# Changing a nanobody against YkuJ, residue by residue

The target, YkuJ from Lactobacillales: MTTSQLVGIIRRLEAMLEDTESEVQVRRFEKEGNERCVITYDAKPETFELLETSTQQVYQFDDVDLVAMEIFELLQD

The starting nanobody (VHH): QLQLVESGGGLVQAGGSMRLSCAASRNIDDFPIGWHRQAPGKQRELVAKIHDDRSARADSVKGRFTISRDNTKNTVYLQMNSLKVEDTAVYYCAATLLDGLRPYWGQGTQVTVSS

Folding the sequences together gives this model.
Amino acid sequence: MTTSQLVGIIRRLEAMLEDTESEVQVRRFEKEGNERCVITYDAKPETFELLETSTQQVYQFDDVDLVAMEIFELLQD
Amino acid sequence: QLQLVESGGGLVQAGGSMRLSCAASRNIDDFPIGWHRQAPGKQRELVAKIHDDRSARADSVKGRFTISRDNTKNTVYLQMNSLKVEDTAVYYCAATLLDGLRPYWGQGTQVTVSS
């Protein structure tokens, strides 16, 4: 059995939700050394912000599953 | 097989409104579905996505575009208001199926916003 890439993404996002000591939490997702997106979590109002590095476009997500799927897609080619 | 058919595109003046529809060939309750767009010379980019009562949206369309769905008609809508010339693109309906997170795409519908 191989480790799911999507499960790994979800675990990293859930760690952001569990960290109560940081004011701002940022996670960078890369493929082969190339940053594909940057995730910022804001506990008020409990949203993820995704910056897509190639386009510099910013997105708001209110669901961990949706943002995880988007990260997964951005890590594919 | 899932088929997605977009409709509603066309020519519109800046400041105008337009509604895109995406008709799915089967029930859409179980997977995320939404809209991407690709302007000439640019990469395809997410516009908005919906799953259950949750959503994602590009900041560039905040307050102007609204995604919604009607599961009894297996249809997803993109209401586009306050259109700008930079919204000109081919708009694609896309769904992510759970059998490997493989996206399925419609053929696209052209939206052209004239000044």
């Amino acid at each position: 059995m191989t480790t799911s890439q999507l499960v790994g993404i979800i675990r990293r996002l859930e760690a952001m939700l569990e960290d109560t000591e940081s004011e701002v939490q940022v996670r960078r997702f890369e493929k082969e050394g190339n940053e594909r997106c940057v995730i910022t979590y804001d506990a008020k109002p409990e949203t993820f912000e995704l910056l897509e590095t190639s386009t510099q476009q910013v997105y708001q997500f209110d669901d961990v599953d949706l943002v995880a799927m988007e990260i997964f897609e951005l890590l594919q080619d | 097989q899932l088929q997605l058919v977009e409709s509603g595109g066309g020519l519109v003046q800046a400041g105008g409104s337009m509604r895109l529809s995406c008709a799915a060939s089967r029930n859409i309750d179980d997977f995320p579905i939404g809209w991407h767009r690709q302007a000439p010379g640019k990469q395809r980019e997410l516009v908005a996505k919906i799953h259950d009562d949750r959503s994602a949206r590009a900041d560039s369309v905040k307050g102007r575009f609204t995604i919604s769905r009607d599961n009894t008609k297996n249809t997803v809508y993109l209401q586009m208001n306050s259109l700008k010339v930079e919204d000109t693109a081919v708009y694609y309906c896309a769904a992510t199926l759970l059998d490997g997170l493989r996206p399925y795409w419609g053929q696209g519908t052209q939206v052209t916003v004239s000044s």

The site on YkuJ pairs a strand, including V58, Y59, Q60 and F61, with a helix bearing hydrophobic L66, M69 and F72 and acidic E70 and E73. Between them lies a loop containing D62 and D63. Numbering runs sequentially along each chain, with no antibody scheme.

Every structure and binding outcome here comes from computation, and none from experiment. Each variant is built on the best design so far and compared with it.

## Variant 1: A58→F

Problem: Does a phenyl ring suit position 58 in CDR2?

Solution: A58→F is predicted to bind far worse. Alanine rests against target Y59, whereas the phenylalanine variant cannot be placed reliably on YkuJ. The ring may be too bulky here.

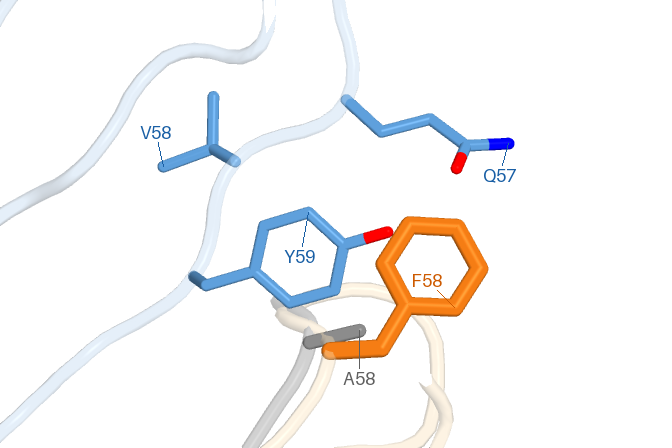
A58→F near target Q57, V58 and Y59, with the old side chain gray, the new one orange and target residues blue. Throughout, dashed lines are the polar contacts of just the one model drawn; the text goes by what most predictions agree on, which may be fewer bonds.

## Variant 2: R57→N and T96→S

Problem: What do smaller polar residues do in CDR2 and CDR3?

Solution: The calculation disfavors R57→N with T96→S. Position 57 keeps its backbone hydrogen bond to target Q60. Serine hydrogen-bonds to target E73, which threonine only grazes, and binder K49 gains a salt bridge to the same glutamate. These contacts do not explain the decline.

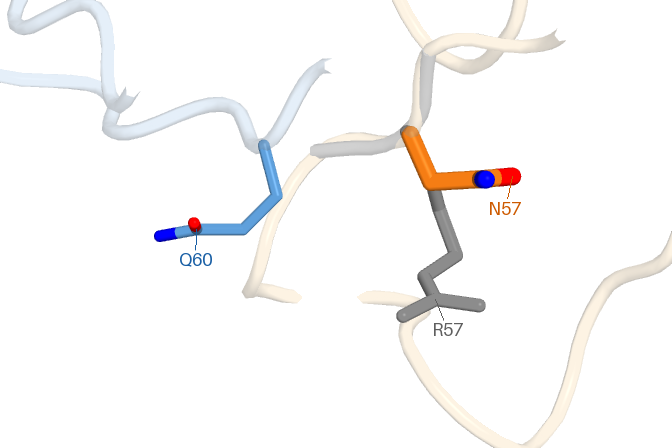
R57→N beside target Q60.

## Variant 3: K49→Y and L98→I

Problem: How does a CDR2 tyrosine fare alongside a CDR3 isoleucine?

Solution: K49→Y with L98→I is predicted to be strongly deleterious, and no dependable binding arrangement emerges. The lysine lies against target L66 and pairs with target E70, while the leucine only brushes target M69. Losing the charge pair is a plausible cause, though the changes are not separated here.

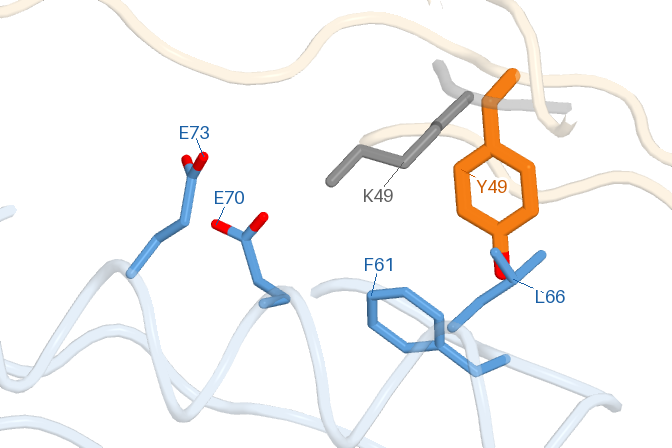
K49→Y with target F61, L66, E70 and E73.

## Variant 4: A58→R

Problem: What about a long, flexible side chain at position 58?

Solution: A58→R is predicted to bind worse. Arginine keeps alanine's contact with target Y59 and reaches target Q57, forming a hydrogen bond. The cost of accommodating it may outweigh that addition.

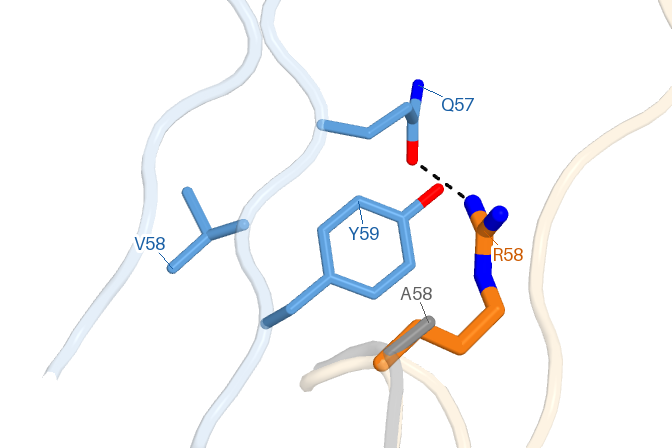
A58→R beside target Q57, V58 and Y59.

## Variant 5: L101→E

Problem: What happens when a CDR3 leucine becomes acidic?

Solution: L101→E is disfavored by the calculation. Leucine leans on target F72, but glutamate finds no lasting partner. A carboxylate is probably a poor match for that nonpolar ring.

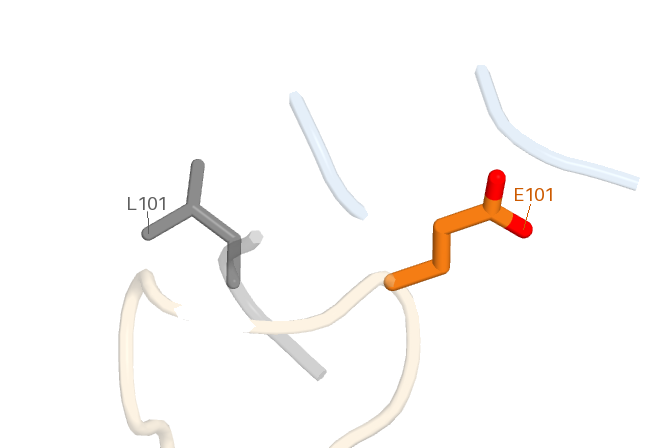
L101→E, with the old binder overlaid on the new pose.

## Variant 6: S55→T and R57→Y

Problem: Do a branched residue and an aromatic one suit CDR2?

Solution: Together, S55→T and R57→Y are predicted to bind worse. Their backbone hydrogen bonds to target D62 and Q60, respectively, persist, but binder R54 loses its bond to the backbone of target D62. A local adjustment of CDR2 may be responsible.

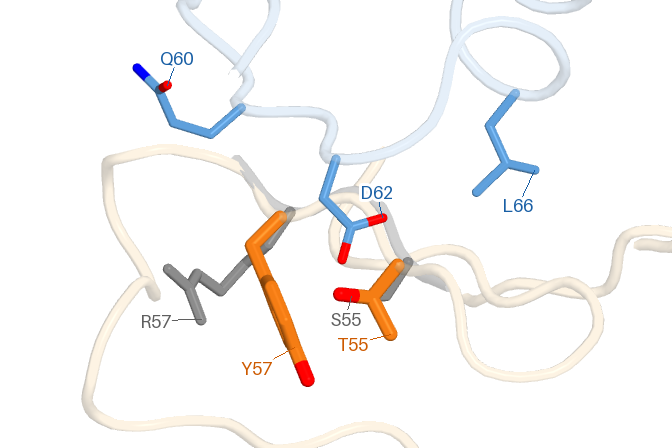
S55→T and R57→Y with target Q60, D62 and L66.

## Variant 7: R54→H

Problem: How does histidine compare with arginine at CDR2 position 54?

Solution: R54→H is predicted to bind better and is carried forward. Arginine forms a salt bridge with target D63 and a hydrogen bond to the backbone of target D62. Histidine instead bonds to that aspartate's side chain while resting against target D63. The compact ring may fit this acidic loop well enough to offset the lost salt bridge.

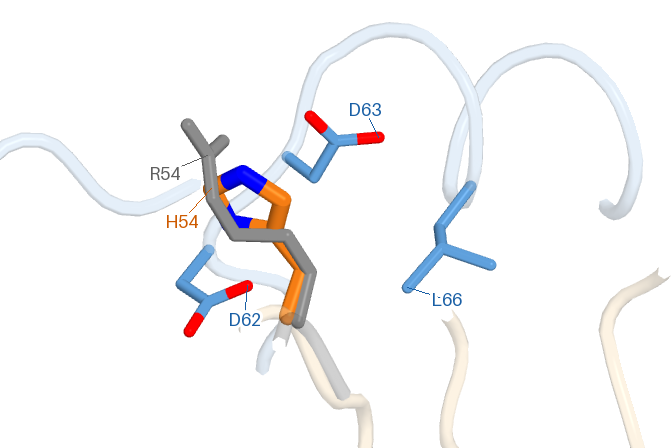
R54→H with target D62, D63 and L66.

## Variant 8: L101→D and P103→S

Problem: What follows from making CDR3 more polar?

Solution: The calculation strongly disfavors L101→D with P103→S. In the best design so far, the leucine touches target L6, M69 and F72, and aspartate retains only F72. Serine gives up proline's contact with target E73. Reduced hydrophobic coverage and a looser loop could both contribute.

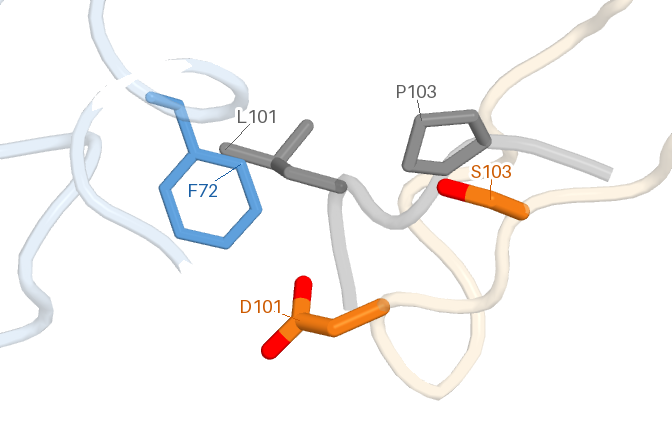
L101→D and P103→S near target F72, with the old binder overlaid on the new pose.

## Variant 9: P32→Y and S55→R

Problem: How do larger side chains fare in CDR1 and CDR2?

Solution: P32→Y with S55→R is predicted to be beneficial, and both are kept. Tyrosine preserves proline's contacts with target L66 and M69 and extends to target D65. Arginine keeps serine's main-chain bonds to target D62. Binder T96 gains contact with target M69, while framework contacts with target T55, Q57 and Y59 are lost. Fuller coverage of the helix may help, but neither change can be credited alone.

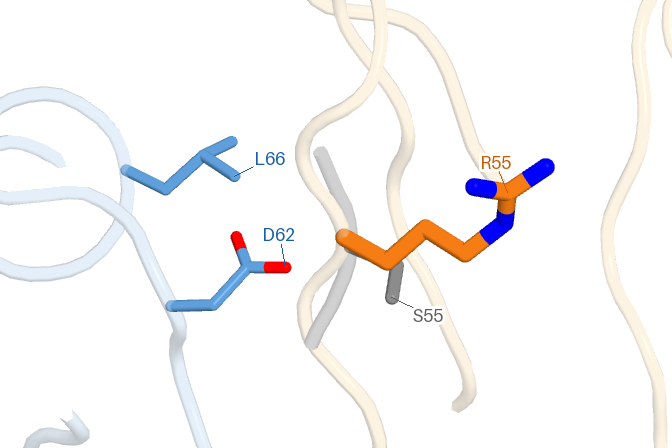
S55→R with target D62 and L66.

## Variant 10: R57→Y and A58→I

Problem: Does a more hydrophobic CDR2 suit the target strand?

Solution: R57→Y with A58→I is predicted to be deleterious. Tyrosine holds the backbone bond to target Q60 but loses arginine's packing against it. Isoleucine touches target Q57 as well as Y59. Polar contacts appear elsewhere, yet binder Y32 and T96 let go of target D65 and M69, perhaps a poor trade.

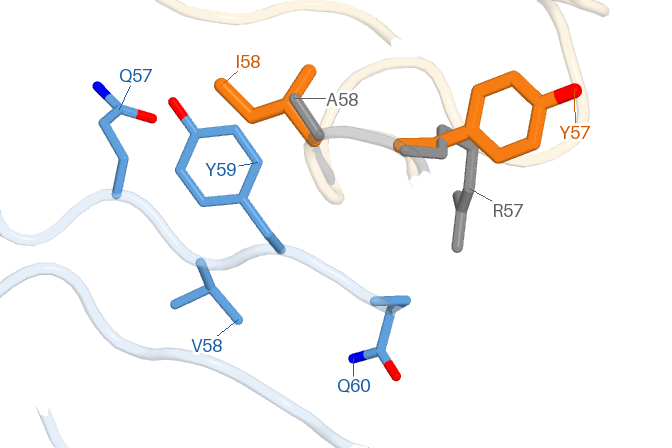
R57→Y and A58→I along target Q57, V58, Y59 and Q60.

## Variant 11: R55→Q and L101→F

Problem: What comes of a CDR2 glutamine and a CDR3 phenylalanine?

Solution: R55→Q with L101→F is predicted to bind worse. Position 55 keeps its backbone bonds to target D62, but phenylalanine does not hold leucine's contact with target F72. Binder R57 also stops packing against target Q60. Shape may matter at position 101 as well as hydrophobicity.

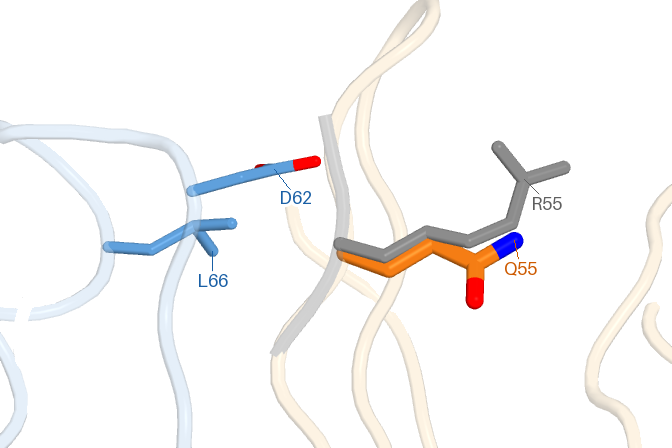
R55→Q with target D62 and L66.

## Variant 12: D30→N and R55→T

Problem: What does removing charges from CDR1 and CDR2 do?

Solution: D30→N with R55→T is disfavored by the calculation. Position 30 has no stable partner before or after, and position 55 retains its backbone bonds to target D62. Binder D59 loses contact with target Q60, but the contacts offer no clear explanation.

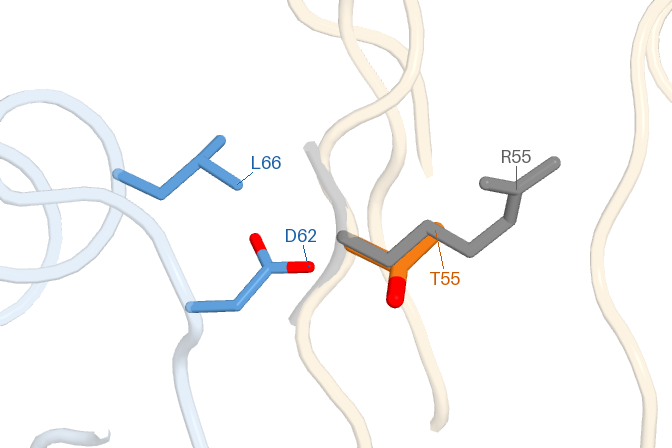
R55→T with target D62 and L66.

## Variant 13: A56→T

Problem: Does threonine suit position 56 in CDR2?

Solution: A56→T is predicted to be neutral and is not kept. Threonine retains alanine's contact with target F61, reaches target L66 and hydrogen-bonds to the backbone of target Q60. Binder E45, L46 and K49 gain polar contacts, while binder R55 and R57 lose their backbone bonds to the target. The gains and losses appear to cancel.

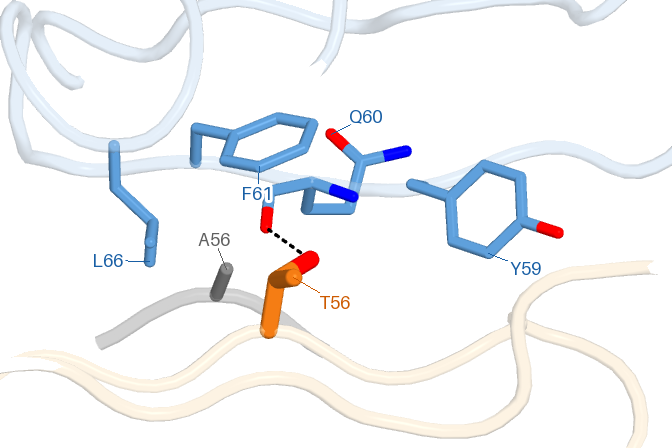
A56→T with target Y59, Q60, F61 and L66.

## Variant 14: A56→T and L97→S

Problem: What if that threonine comes with a serine in CDR3?

Solution: The calculation favors A56→T with L97→S, and both join the best design so far. Threonine makes much the same trade as before, and framework Q43 now hydrogen-bonds to target S54. Comparison with variant 13 points to L97→S, at least alongside threonine. Neither leucine nor serine at 97 steadily touches YkuJ, so the effect is presumably indirect.

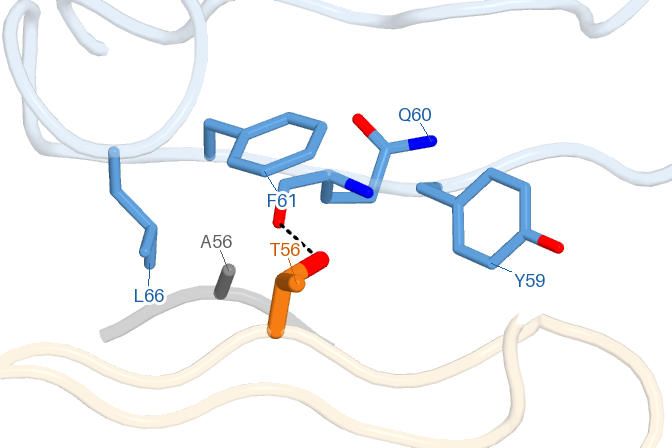
A56→T with target Y59, Q60, F61 and L66.

## Variant 15: T56→S and A58→L

Problem: What happens when position 56 shrinks and position 58 grows?

Solution: T56→S with A58→L is predicted to bind far worse. Serine still touches target F61 but loses target L66 and the bond to target Q60. Leucine, like alanine here, meets target Q57 and Y59. Binder R55 and R57 regain their backbone bonds, while binder S60 and T96 lose hydrogen bonds to target Q57 and E73. Crowding at 58 would fit the earlier variants, though serine may share the blame.

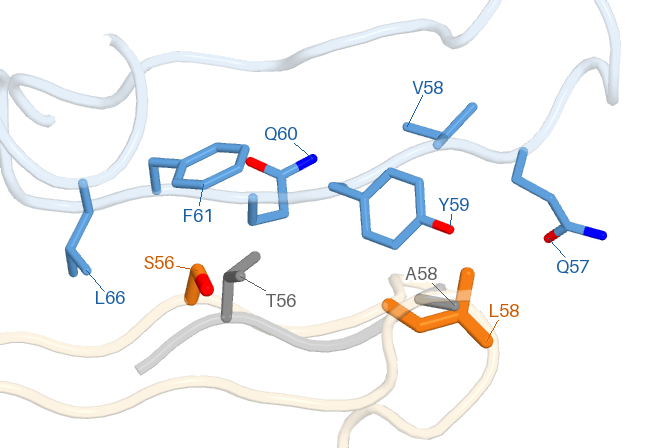
T56→S and A58→L with target Q57 through F61 and L66.

## Variant 16: H54→R and T56→W

Problem: How does restoring arginine at 54 combine with tryptophan at 56?

Solution: H54→R with T56→W is strongly disfavored by the calculation. Arginine swaps histidine's bond to target D62 for salt bridges with target D63 and D65. Tryptophan keeps target Q60 and F61 but exchanges L66 for Y59. The nanobody shifts, possibly to accommodate the large ring, and loses framework hydrogen bonds to target S54 and Q57.

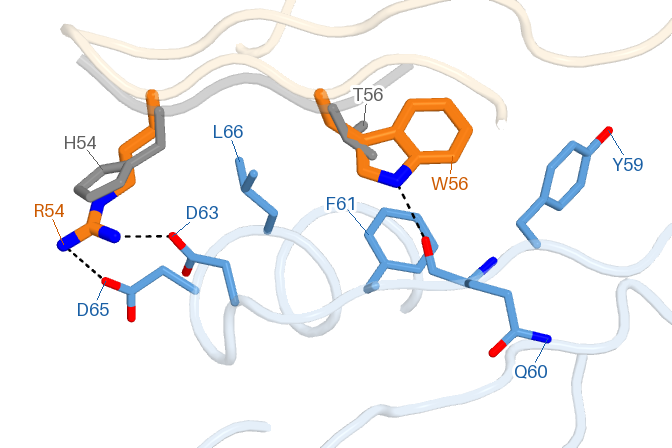
H54→R and T56→W near target Y59, Q60, F61, D63, D65 and L66, with the old binder overlaid on the new pose.

## Variant 17: L98→I

Problem: Does side-chain branching matter at CDR3 position 98?

Solution: L98→I is predicted to bind about as well and is not adopted. It trades contact with target M69 for target L6, one nonpolar partner for another. This suggests that K49→Y drives the outcome of variant 3, although the surrounding design differs.

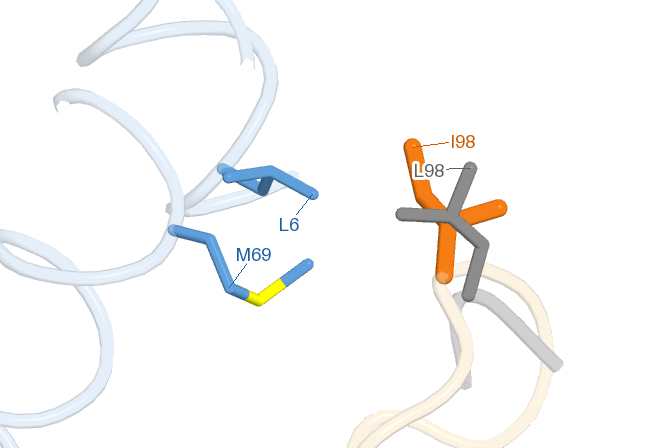
L98→I with target L6 and M69.

## The resulting design

The best design overall carries P32→Y, R54→H, S55→R, A56→T and L97→S, and is predicted to bind far better than the starting nanobody.

Its sequence: QLQLVESGGGLVQAGGSMRLSCAASRNIDDFYIGWHRQAPGKQRELVAKIHDDHRTRADSVKGRFTISRDNTKNTVYLQMNSLKVEDTAVYYCAATSLDGLRPYWGQGTQVTVSS

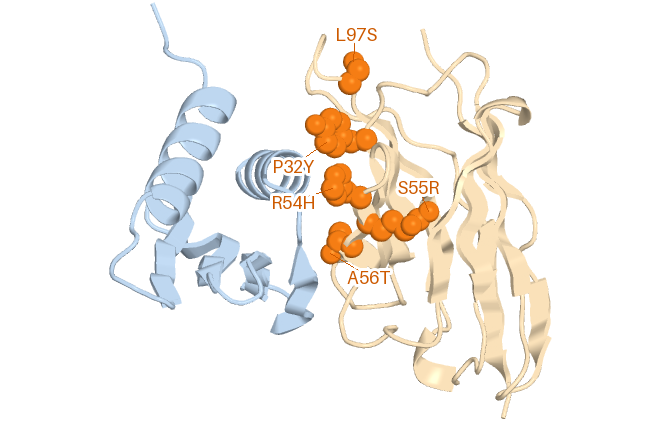
The final complex, with YkuJ pale blue, the nanobody pale orange and side chains that differ from the start as orange spheres.

## What YkuJ wants from a binder

Along the target strand, the predictions favor compact binder residues: alanine at 58 and, together with S97, threonine at 56. Framework Q43, E45, L46, D59 and S60 add hydrogen bonds on and near that strand. At the acidic loop, binder H54 is preferred to arginine.

Over the helix, the favored design covers target L66, M69 and F72 with binder Y32, L98 and L101, and isoleucine is tolerated at 98. Binder K49 supplies a positive charge for target E70 and E73, and binder T96 offers a hydroxyl to the latter.

The predictions argue against enlarging binder position 58 or putting an acid at 101. Variants that place tryptophan at 56 or replace K49, R55 or R57 are also disfavored, though only paired changes test these. Extra hydrogen bonds or salt bridges are not enough to ensure better predicted binding.